# Side-chain changes in a minibinder against a Hymenobacter DUF4783 protein

The target was a DUF4783 domain-containing protein from Hymenobacter, possibly a single domain of it.

Target sequence: MKRIFATLPLILSINYQSDCKVAANDIQDILNRIINTKEITKFTEHYVSRNDTIYFCFEPSPAYNKQTLQELRHTILKIKNVNYLVYTDKQNESRKPVITFQILELTKTTASVRLGFSIEGVVGNFSLEKKNTWNIRSSEVYEI

The site spanned strands carrying T100, Q102, R114, V123 and Y142, a short helix from S118 to E120, loops bearing E59, N92 and R95, and the terminal I144. A 64-residue minibinder faced it mainly with helices 2 and 3.

Starting binder: QTFIQQLREYIASRFGDYEEEAEEVANKIFEFIKKKGADNLSEHDKDTIINYIDYRAEEAEENQ

All structures and binding effects were computed, not measured, and may be mistaken. Each trial changed the current lead, initially the starting binder, and was compared with it.

## Trial 1: K28V/D45W/T48N/E58Y

K28V/D45W/T48N/E58Y sharply lowered predicted affinity. In the lead, K28 lay against target I144, D45 grazed target V123, T48 rested on target S118 and V123, and E58 formed a salt bridge with target R95. The variant could not be placed reliably, and no single change could be blamed.

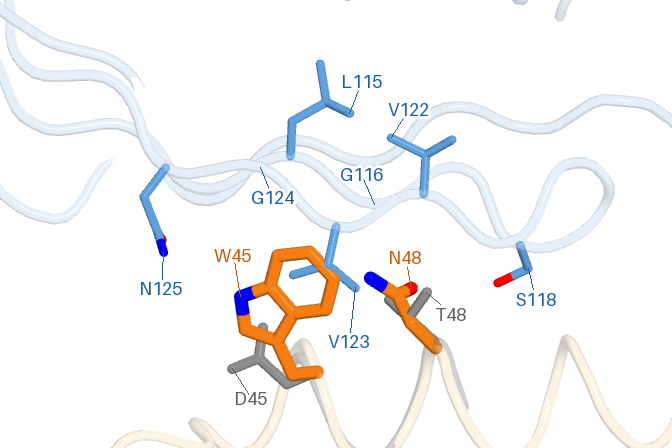
T48N and D45W, overlaid on the earlier design's pose near target S118 and V123, with old side chains gray, new ones orange and target residues blue. The close-ups each come from a single predicted structure, whose polar contacts are dashed; the text goes by what most predictions agree on, which may be fewer bonds.

## Trial 2: I29Y

Given I29Y, the model expected greatly diminished binding. I29, in helix 2, had only brushed target I144, and the variant had no dependable pose. So slight a contact did not explain the loss; the larger tyrosine may have disturbed the binder's own packing.

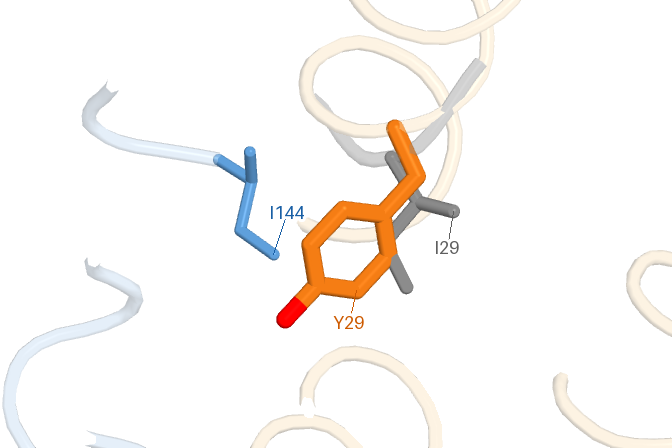
I29Y beside target I144.

## Trial 3: E62S

E62S was a probable wash for binding. E62, near the end of helix 3, had formed a salt bridge with target R95, whereas serine made no lasting contact. The bridge apparently contributed little, as is common for exposed charge pairs. The lead was unchanged.

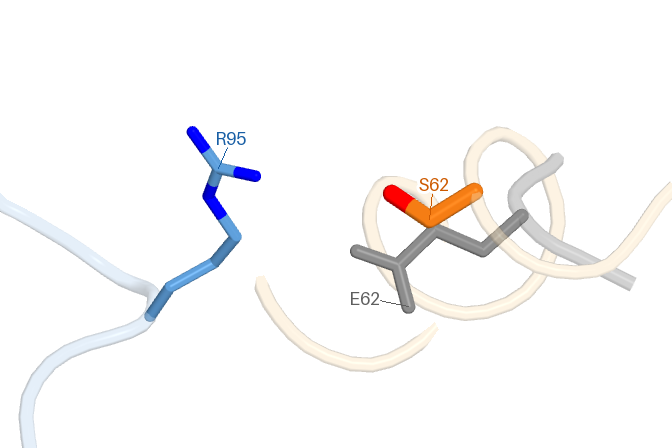
E62S beside target R95.

## Trial 4: T48D

T48D severely impaired predicted binding. T48, in helix 3, had sat against target S118 and V123, with a backbone hydrogen bond to the former. Aspartate left the pose uncertain, perhaps because a carboxylate is costly to bury against a partly nonpolar surface.

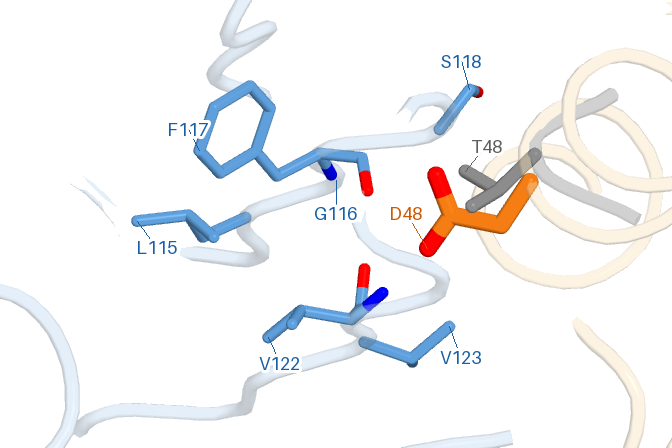
T48D, overlaid on the earlier design's pose near target G116, S118 and V123.

## Trial 5: F32H

The F32H variant was predicted to perform worse than the current lead. From helix 2, F32 had covered target V123, Y142 and I144. Histidine kept a ring but gave no reliable pose, suggesting that it was too small or polar for this hydrophobic patch.

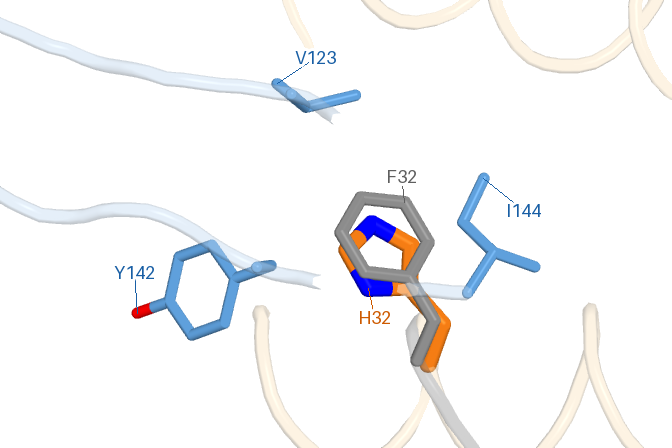
F32H with target V123, Y142 and I144.

## Trial 6: T48S

T48S greatly reduced computed affinity, and the binding pose became uncertain. Serine keeps threonine's hydroxyl but lacks its methyl group. Together with T48D, this suggested that the fit against target S118 and V123 depended on threonine's branched, partly nonpolar shape.

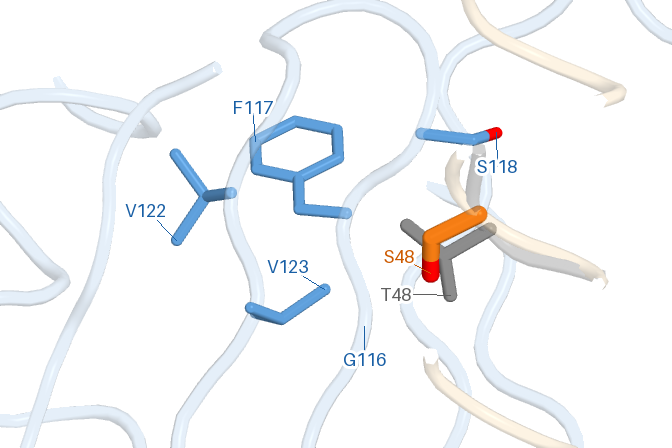
T48S near target G116, S118 and V123.

## Trial 7: Y52W

With Y52W, the model expected improved binding. Y52, in helix 3, had lain on target G121 and I144; tryptophan kept both and also reached target S118. The broader ring probably covered more of the surface left open by glycine. Elsewhere, binder K36 gained contact with target V123, D47 was no longer near the like-charged target E59, and T48 lost its backbone hydrogen bond. This variant became the lead.

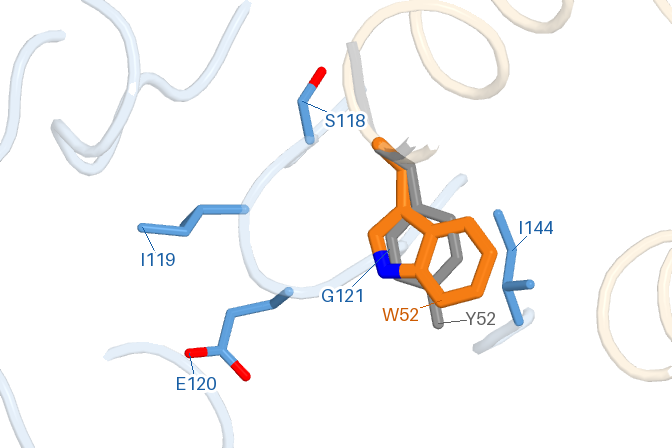
Y52W with target S118, G121 and I144.

## Trial 8: W52D

W52D was a probable major impairment to binding. It replaced the ring spanning target S118, G121 and I144 with a short, charged group, and no trustworthy pose emerged. The position appeared to need broad, largely nonpolar coverage.

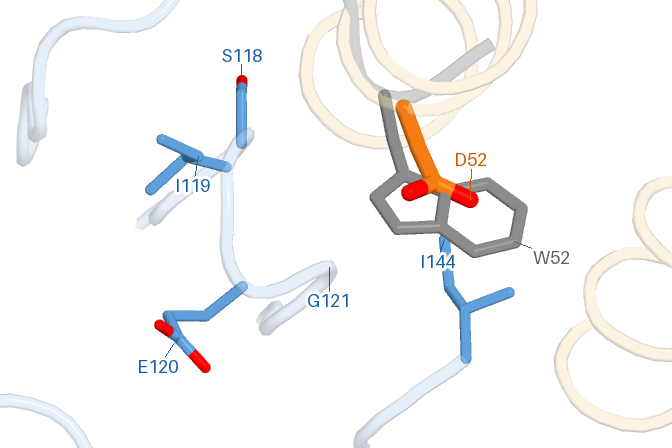
W52D, overlaid on the earlier design's pose near target S118, G121 and I144.

## Trial 9: F32V

F32V markedly weakened predicted binding. The phenyl ring against target V123, Y142 and I144 was gone, and the variant could not be positioned with confidence. Valine is nonpolar but short, so this trial and F32H implied that the patch needed both reach and hydrophobicity.

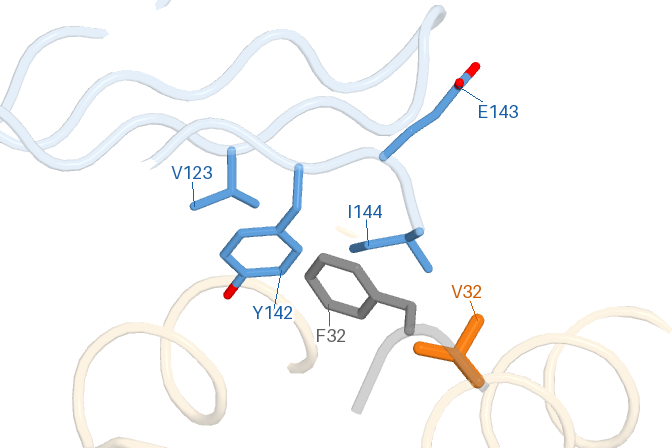
F32V with target V123, Y142 and I144.

## Trial 10: H44L

The H44L variant was predicted to perform far better than the current lead. Early in helix 3, H44 had touched target E59, Q102, R114 and L115 and hydrogen-bonded to target T100. Leucine instead nestled against target T100, R114 and L115. Despite its polar surroundings, this spot seemed to reward nonpolar packing over the hydrogen bond. H44L was carried forward, although binder D47 again lay near target E59.

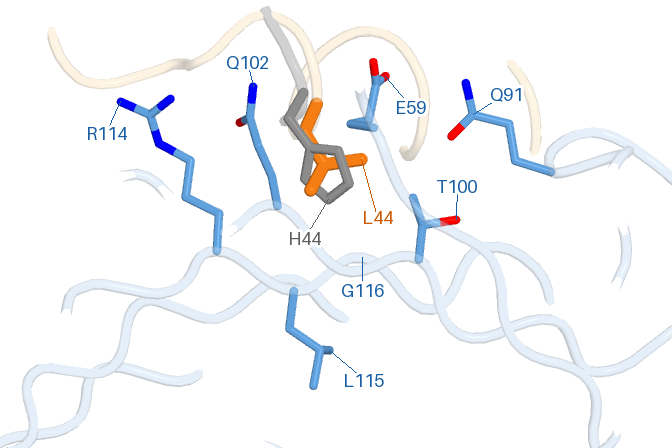
H44L among target E59, T100, Q102, R114 and L115.

## Trial 11: K35I/N51F/E58D/E62D

K35I/N51F/E58D/E62D lowered predicted affinity. I35 rested on target Y142, which lysine had only skimmed. F51 kept asparagine's contact with target N92 and added target K90 and S118, while both aspartates retained salt bridges to target R95. Binder D47 paired with target K90, and K36 left target V123. These largely preserved or extended contacts did not explain the decline.

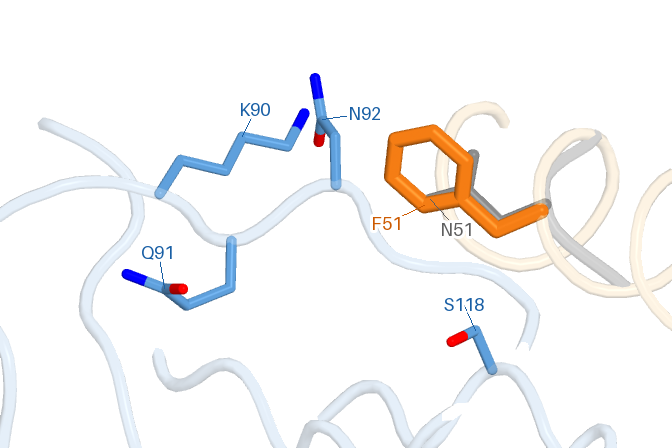
N51F near target K90, N92 and S118.

## Trial 12: S42V

Given S42V, the model expected diminished binding. Both serine and valine, in the loop before helix 3, lay against target R114. Binder E58 gained packing on target R95, but K36 now sat close to target R114, a like charge. That repulsion, or the loss of a serine suited to capping the helix, may have been responsible.

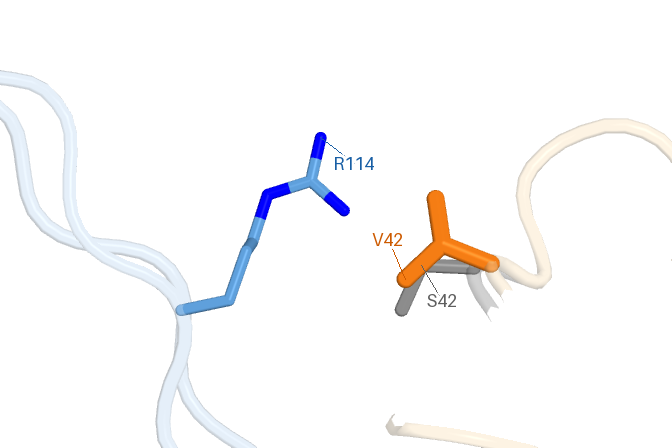
S42V beside target R114.

## Trial 13: I29V/K35R/D47K/I49V

I29V/K35R/D47K/I49V was a probable improvement in binding. D47K turned a like-charge encounter with target E59 into packing and a salt bridge. R35 hydrogen-bonded to the backbone of target E143, which lysine had hardly reached. V49 settled against target I144, while position 29 still only grazed it, and binder N51 gained a hydrogen bond to target N92. The charge reversal was a plausible contributor but was never tested alone. All four changes entered the lead.

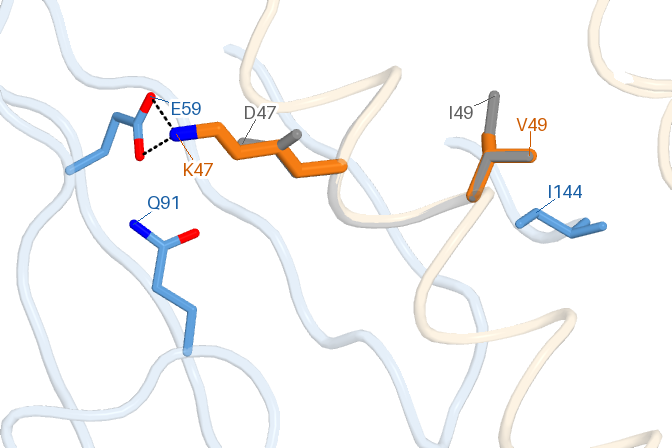
D47K and I49V with target E59, Q91 and I144.

## Trial 14: K28I/K36L/S42D/D45S

K28I/K36L/S42D/D45S impaired predicted binding. I28 and S45 kept their predecessors' contacts with target I144 and V123, respectively, and D42 formed a salt bridge with target R114. L36 still touched target Y142 but no longer V123. Binder F32 and N40 gained contacts with target E143 and N125, while V49 and Y55 lost theirs with target I144 and R95. Lost packing may have outweighed the gains, though no change was isolated.

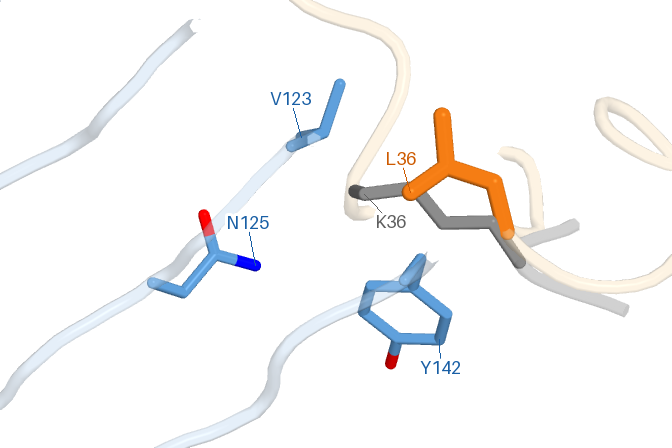
K36L near target V123, N125 and Y142.

## Trial 15: R35W

The R35W variant was predicted to perform on par with the current lead. Tryptophan traded the hydrogen bond to the target E143 backbone for packing on target E140 and Y142. Meanwhile, binder K36 and D45 lost contact with target V123, and K36 also with target Y142. Gains and losses plausibly cancelled, and R35 stayed.

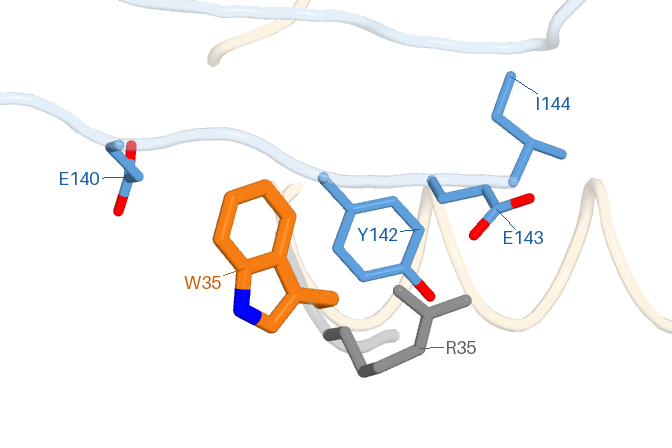
R35W near target E140, Y142 and E143.

## Trial 16: L44E/D45E/E58Q/E62D

L44E/D45E/E58Q/E62D sharply reduced computed affinity. E44 gave up leucine's packing on target T100, R114 and L115, and hydrogen-bonded to target Q102 beside the like-charged target E59. E45 kept target V123 and reached target R114 and N125. Q58 exchanged a hydrogen bond to target S94 for packing on target R95, with which D62 no longer paired. Binder K36, K47 and T48 also lost some packing. Given trial 10, L44E was the likeliest cause, although this remained an inference.

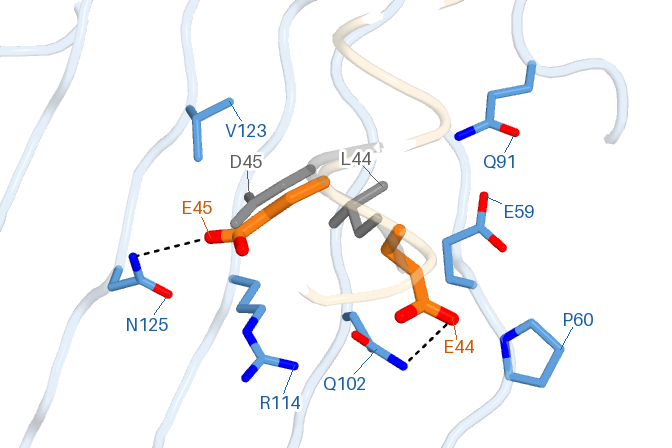
L44E and D45E near target E59, Q102, R114, V123 and N125.

## Final design and what the target favored

The best design was the lead from trial 13, carrying I29V/K35R/H44L/D47K/I49V/Y52W. It was predicted to bind far better than the starting binder, with a confidently modelled interface.

Final binder: QTFIQQLREYIASRFGDYEEEAEEVANKVFEFIKRKGADNLSELDKKTVINWIDYRAEEAEENQ

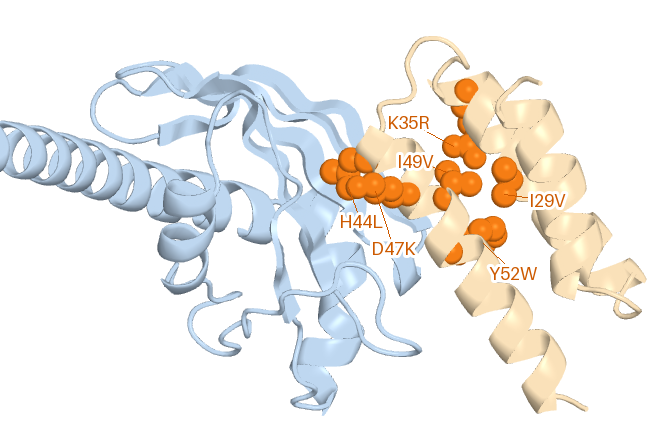
The final complex, with the target pale blue, the binder pale orange and side chains that differ from the start as orange spheres.

The predictions favored an interface built on close, mostly nonpolar packing at four binder positions. Position 32 preferred phenylalanine over target V123, Y142 and I144, and position 44 preferred leucine against target T100, R114 and L115. Position 48 called for threonine against target G116, S118 and V123, and position 52 for a large aromatic, best tryptophan, across target S118, G121 and I144.

Around this core, lysine at binder position 47 complemented target E59, though its support came only from a combined change. Position 35 accepted arginine or tryptophan, and the salt bridge from position 62 appeared dispensable.

The predictions argued against smaller or more polar side chains at 32, 48 and 52, tyrosine at 29, valine at 42 and, less certainly, an acid at 44 beside target E59.